Mutating a helical minibinder against a medusavirus DUF2493 protein

The binder covered a patch of short helices and loops on the DUF2493 domain-containing protein of Acanthamoeba castellanii medusavirus. This surface combined arginines and a lysine with a tryptophan, a proline and exposed backbone.

Target sequence: MLSSWITKKAAPPVKVAIVGGREFADKARLYEVMDDLALKHKIALVVSGGATGADTFGAEWAKDRGIATRIFIAEWKKYGRKAGIIRNGQIVDAATMLVAFWDGKSPGTKNSIQRAEKKKIPVIIEHY

Starting binder: LPFPFTRAEDRELRRLFRLVADGSGDAHDRIVATARRRGADPQDALDYYWEVFLIDEARRAAQ

Predicted starting complex, target first:
Amino acid sequence: MLSSWITKKAAPPVKVAIVGGREFADKARLYEVMDDLALKHKIALVVSGGATGADTFGAEWAKDRGIATRIFIAEWKKYGRKAGIIRNGQIVDAATMLVAFWDGKSPGTKNSIQRAEKKKIPVIIEHY
Amino acid sequence: LPFPFTRAEDRELRRLFRLVADGSGDAHDRIVATARRRGADPQDALDYYWEVFLIDEARRAAQ
């Protein structure tokens, strides 16, 4: 246990994208997941879309823990049908890890998960 | 429905978002106006109706 600590190089801080359903209401669970993650990684940034639900709870968690946030807003007038996909891409592209709170159905959350998998960054899916 | 919209408003906002998807700035502004009138965040409403649009598109493609 102590020997593994001695031989490890310091890992760089991670940038965590938090995505999930707007109907996700379990703030305490999100805090538990993110606190556990923060024990394993130095989290430098939380990235999200500013939506109700998981996005809002993630930003609140970051604020409560003194962690910087970056919020991407969809530009519907500029991009129309592409605005959500573009915003989701911006979120994942800014991150080195994804935490998704997913009901198994949301196409927007699925899109973000798929993009993170294609980017080959770690993905944690909290099903609810 | 996560917003204080009537069933008639929800139906109309679903229709309007399809027009937003096709580039209608007027439809966008109408969704924003309805959200504000009902005390809802306009970006939240737009994100919600985007999700509804994606679900509807997936159902159409499966038929």

Nothing was measured in a laboratory: the structures were modelled, and every effect was judged by computation. Each candidate was made from, and compared with, the best design so far, called the parent.

The first candidate, F17Y/E51P, was predicted to bind far worse. In the parent, F17 on helix 1 packed against target W76, and E51 on helix 3 hydrogen-bonded to target S106 and the G108 backbone. The candidate had no reliable pose. Proline cannot make those bonds and strains a helix, a plausible cause, although the tyrosine may have contributed.

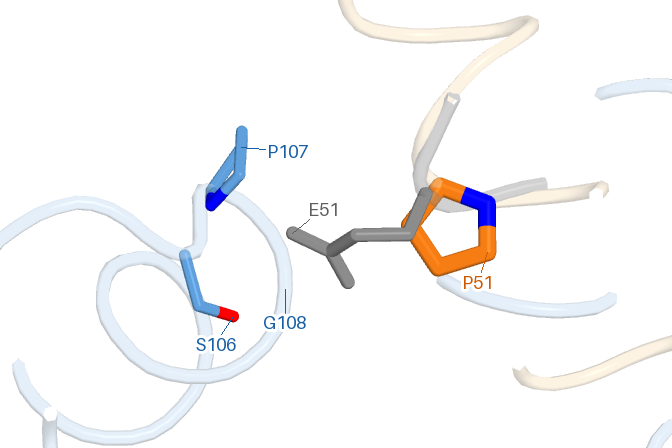
E51P overlaid on the parent's pose near target S106, P107 and G108, with the old side chain gray, the new one orange and target residues blue. These views use one predicted model apiece and draw its polar contacts as dashes; the text counts only contacts that most of the models share.

E51I was predicted to impair binding severely. Isoleucine has no polar atoms in its side chain to offer target S106 or G108, and the model found no convincing placement. Losing the glutamate's hydrogen bonds was the likely reason.

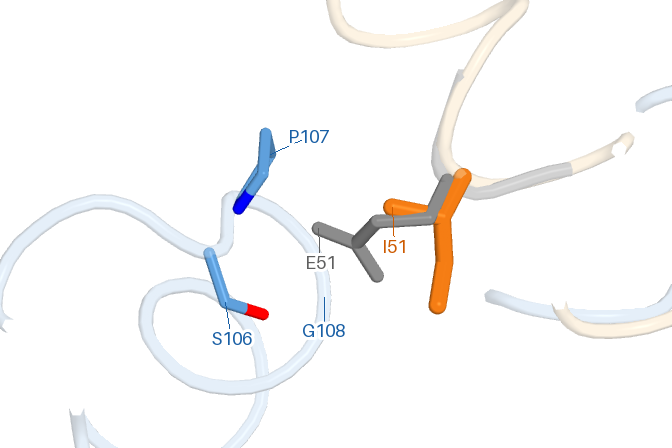
E51I overlaid on the parent's pose near target S106, P107 and G108.

D26E/R30A was predicted to improve binding and became the parent. Neither of these helix 2 positions held a steady contact with the target before or after, so contacts did not explain the gain. Removing a positive charge might suit this basic surface, but the mutations were not tested separately.

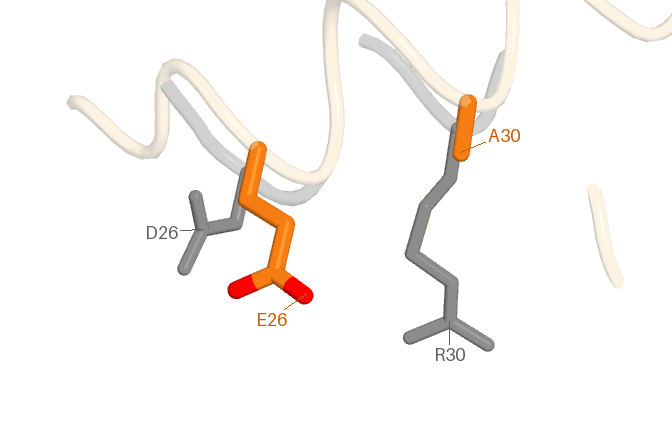
D26E/R30A, with no target residue close enough to be drawn.

With F17A/A21L, predicted binding was much weaker. Binder F17 had rested on target W76, while A21, also on helix 1, lay against target R81 and shared a backbone hydrogen bond with it. No dependable pose remained. Alanine may have left a gap beside the tryptophan, or leucine may have crowded the close backbone approach.

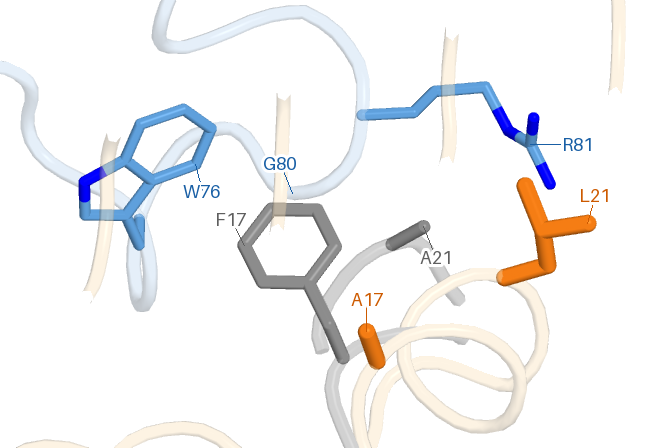
F17A/A21L overlaid on the parent's pose near target W76, G80 and R81.

H28Y/W50Y was disfavored by the calculation. Binder H28 on helix 2 had packed on target K77, and W50 on helix 3 had spanned target W76, G84, I85 and G108. The binder now sat differently, with Y28 against target G80 and R81, and Y50 against target W76 and K77. The smaller ring at 50 may have filled the tryptophan's site poorly, though either mutation could have caused the shift.

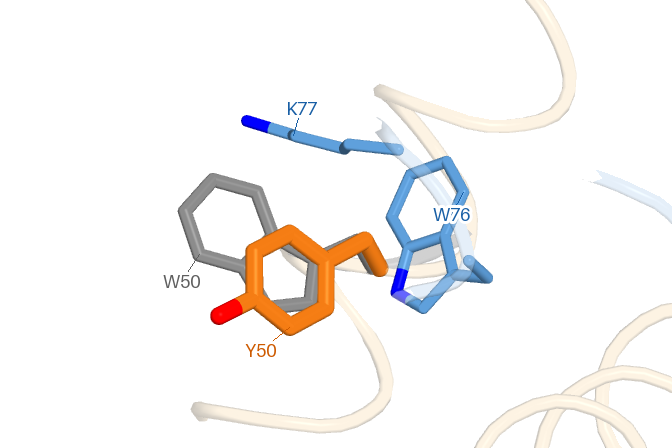
W50Y near target W76 and K77, with the parent laid onto the new pose.

D44T was predicted to be highly damaging. From helix 3, D44 had formed a salt bridge with target R22 and hydrogen bonds with the side chain and backbone of target T52. Neutral threonine cannot reproduce that network, which probably explained why the pose became uncertain.

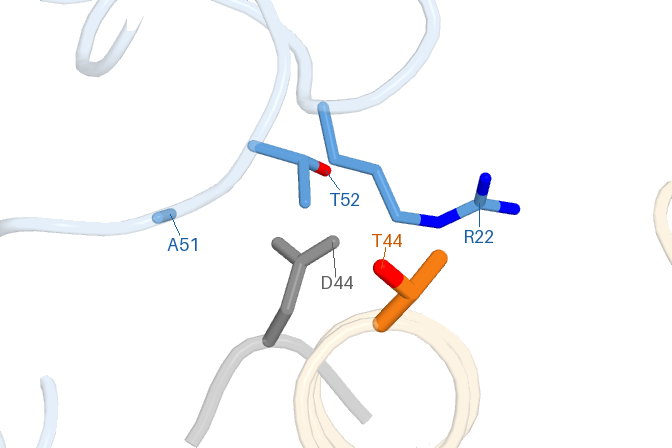
D44T near target R22, A51 and T52.

Q43N/Y48F was predicted to be tolerated, with essentially no change, and the parent was kept. On helix 3, Q43 had packed on target I73, which the shorter asparagine only grazed. F48 lay against target R22 as the tyrosine had, suggesting that the ring mattered more than its hydroxyl.

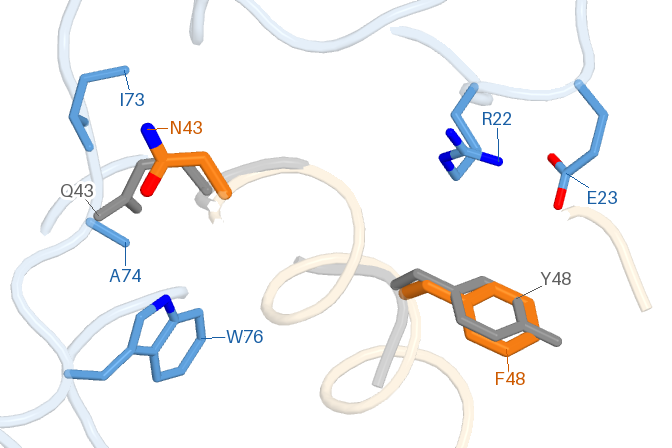
Q43N/Y48F near target R22, E23, I73, A74 and W76.

D47E was predicted to bind better and was carried forward. The aspartate on helix 3 had formed a salt bridge with target R87. Glutamate kept it and also packed on target W76, so the extra methylene probably added useful contact while preserving the charge. The gain came even though binder D44 lost its hydrogen bond to the target T52 backbone.

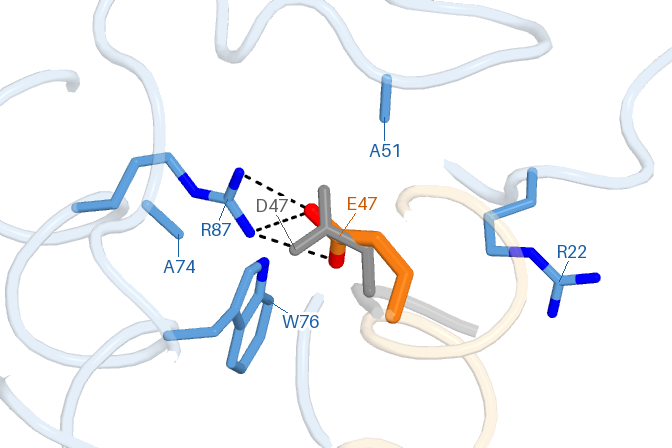
D47E near target R22, A51, A74, W76 and R87.

For L19G/E51K, predicted binding was far weaker. L19 on helix 1 had no steady target contact, but lysine at 51 replaced the hydrogen-bond acceptor facing target S106 and G108 with a positively charged donor. The complex could not be modelled with confidence. Charge reversal was a likely cause, and glycine may also have loosened helix 1.

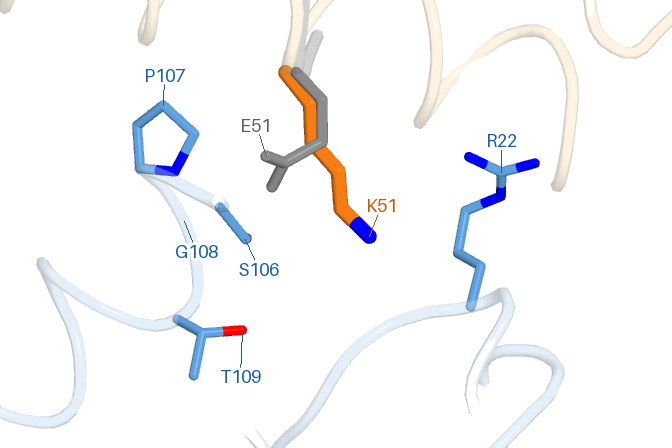
E51K overlaid on the parent's pose near target R22, S106, P107, G108 and T109.

H28D was strongly disfavored by the calculation. In this parent, the histidine packed on target W76 and K77, and with aspartate no trustworthy pose emerged. An acid beside a lysine can look attractive, but the ring's packing apparently mattered more than a possible charge pair.

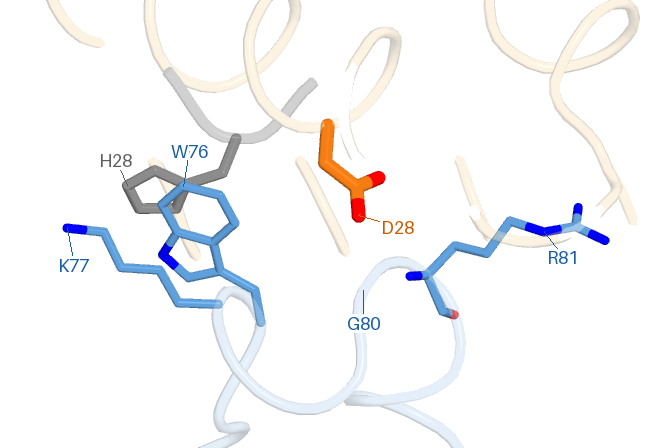
H28D near target W76, K77, G80 and R81.

E51Q/L54Y was predicted to bind much worse. Binder E51 had bonded to target S106 and G108, with L54, a helical turn away, resting on target P107. The candidate lacked a credible pose. Glutamine has glutamate's shape but is a weaker, uncharged acceptor, and tyrosine may have been too bulky beside the proline; their effects could not be separated.

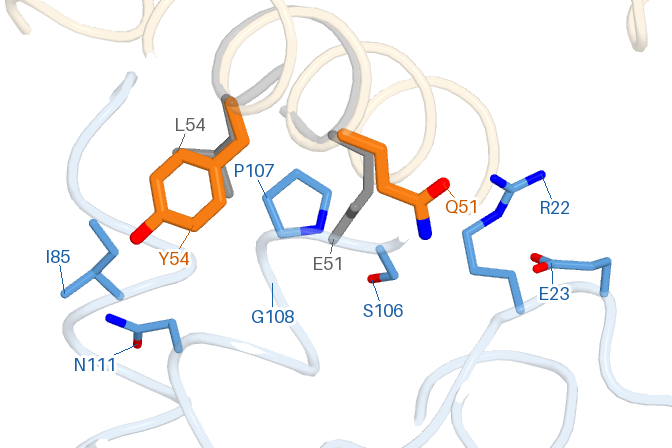
E51Q/L54Y overlaid on the parent's pose near target R22, E23, I85, S106, P107, G108 and N111.

F3Q/L19M was predicted to be advantageous and became the new parent. Binder position 3, in the N-terminal loop, only brushed target R22 with either side chain, and neither leucine nor methionine at 19 steadily touched the target. The contacts offered no explanation, and neither mutation could be credited alone.

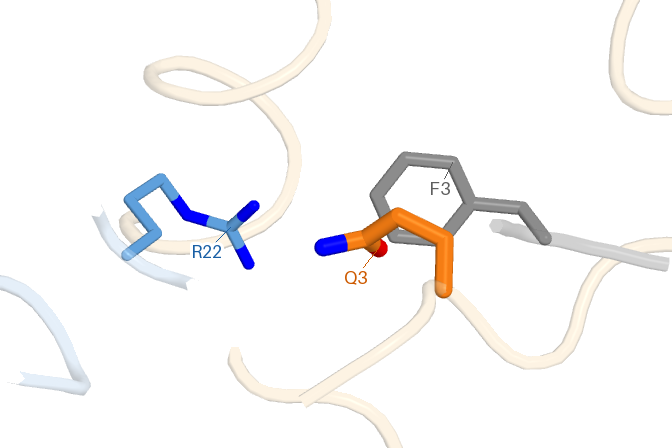
F3Q near target R22.

Q3R/I55T was predicted to impair binding. Arginine at 3 lost the glutamine's faint contact with target R22, perhaps through repulsion between like charges. On helix 3, I55 had packed on target P107, which the smaller, more polar threonine hardly reached. Either loss could have accounted for the decline.

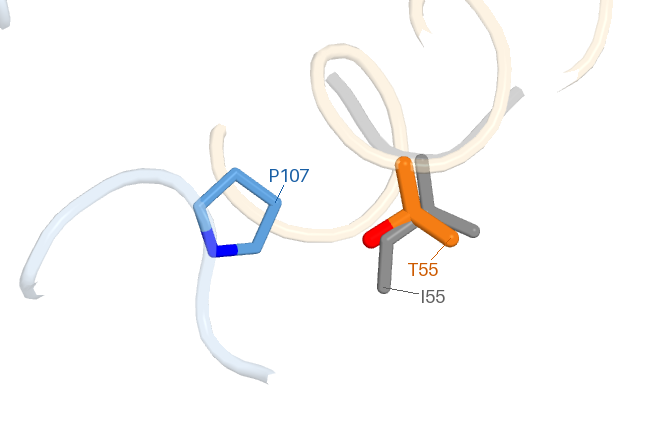
I55T near target P107.

F53Y/E57Y was predicted to be severely damaging. Both parent residues, on helix 3, had only skimmed target R81, yet the candidate could not be placed reliably. Such light contacts did not explain so large an effect, although losing an acid near the arginine or disturbing the binder's own packing may have played a part.

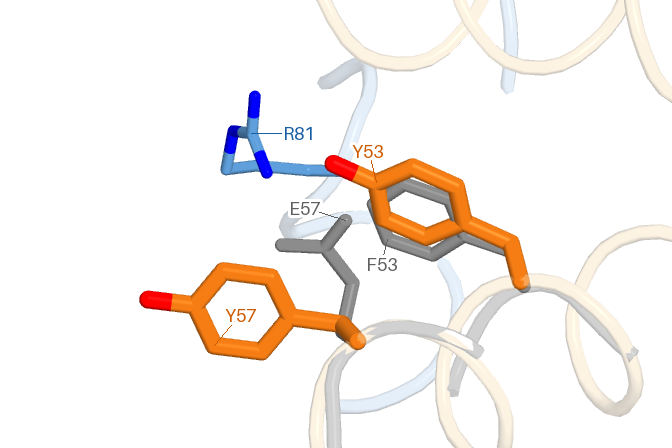
F53Y/E57Y overlaid on the parent's pose near target R81.

E51P, this time alone, was predicted to bind far worse. It removed the side chain that bonded to target S106 and G108, and again left no reliable pose. Proline was thus sufficient for a large predicted loss without F17Y. Since isoleucine had also fared badly, the missing carboxylate probably mattered beyond any helix strain.

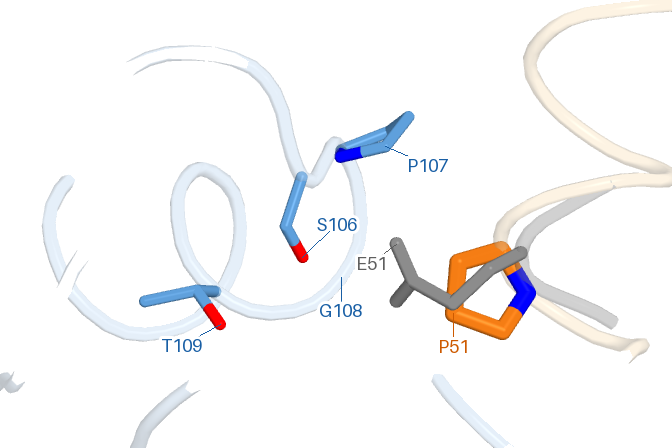
E51P overlaid on the parent's pose near target S106, P107, G108 and T109.

With D44E, predicted binding was much weaker. Glutamate nevertheless kept the salt bridge to target R22 and the hydrogen bonds to target T52, whose backbone D44 again reached in this parent, and it added packing on T52. The contacts therefore did not explain the loss. Taken with D44T, the result suggested that this site needed both aspartate's charge and its short reach.

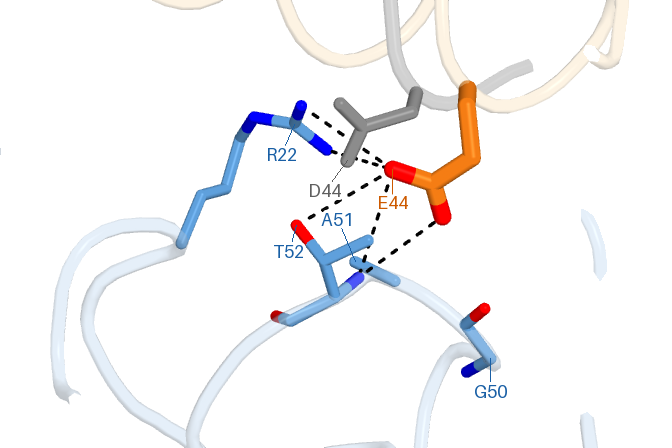
D44E near target R22, G50, A51 and T52.

G25Q/D29E was heavily disfavored by the calculation. On helix 2, G25 had lightly touched target K77, and D29 had formed a salt bridge with it. The candidate had no well-defined pose. Glutamine may have intruded where glycine left room, or the longer acid may have been poorly positioned for the lysine.

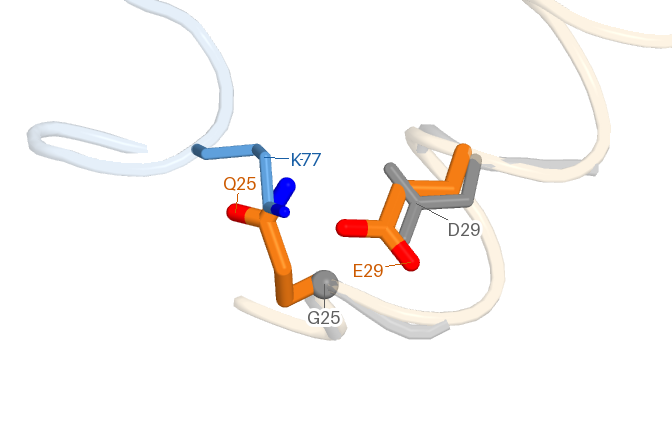
G25Q/D29E overlaid on the parent's pose near target K77.

The best design carried F3Q/L19M/D26E/R30A/D47E. It was predicted to bind far better than the starting binder, with a confidently modelled interface that also showed a salt bridge from binder D22 to target R81 and a hydrogen bond from binder Q43 to target W76.

Final binder: LPQPFTRAEDRELRRLFRMVADGSGEAHDAIVATARRRGADPQDALEYYWEVFLIDEARRAAQ

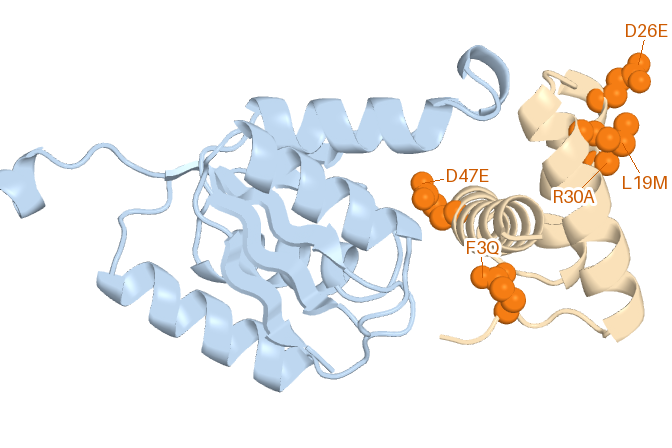
The final complex, with the target pale blue, the binder pale orange and side chains that differ from the start as orange spheres.

Overall, the predictions favored acids of the right length on binder helix 3: aspartate at 44 for target R22 and T52, glutamate at 47 for target R87 and W76, and glutamate at 51 for target S106 and G108. They also favored histidine at binder position 28 against target K77, and accepted either tyrosine or phenylalanine at 48 against target R22.

With less certainty, because the evidence came from paired mutations, they favored keeping binder F17 and W50 around target W76, a small A21 against target R81, G25 and D29 beside target K77, and L54 and I55 over target P107. The changes to avoid, by these predictions, were removing the carboxylate at binder position 44 or 51, lengthening D44, putting proline at 51, and trading the ring of H28 for a small acid.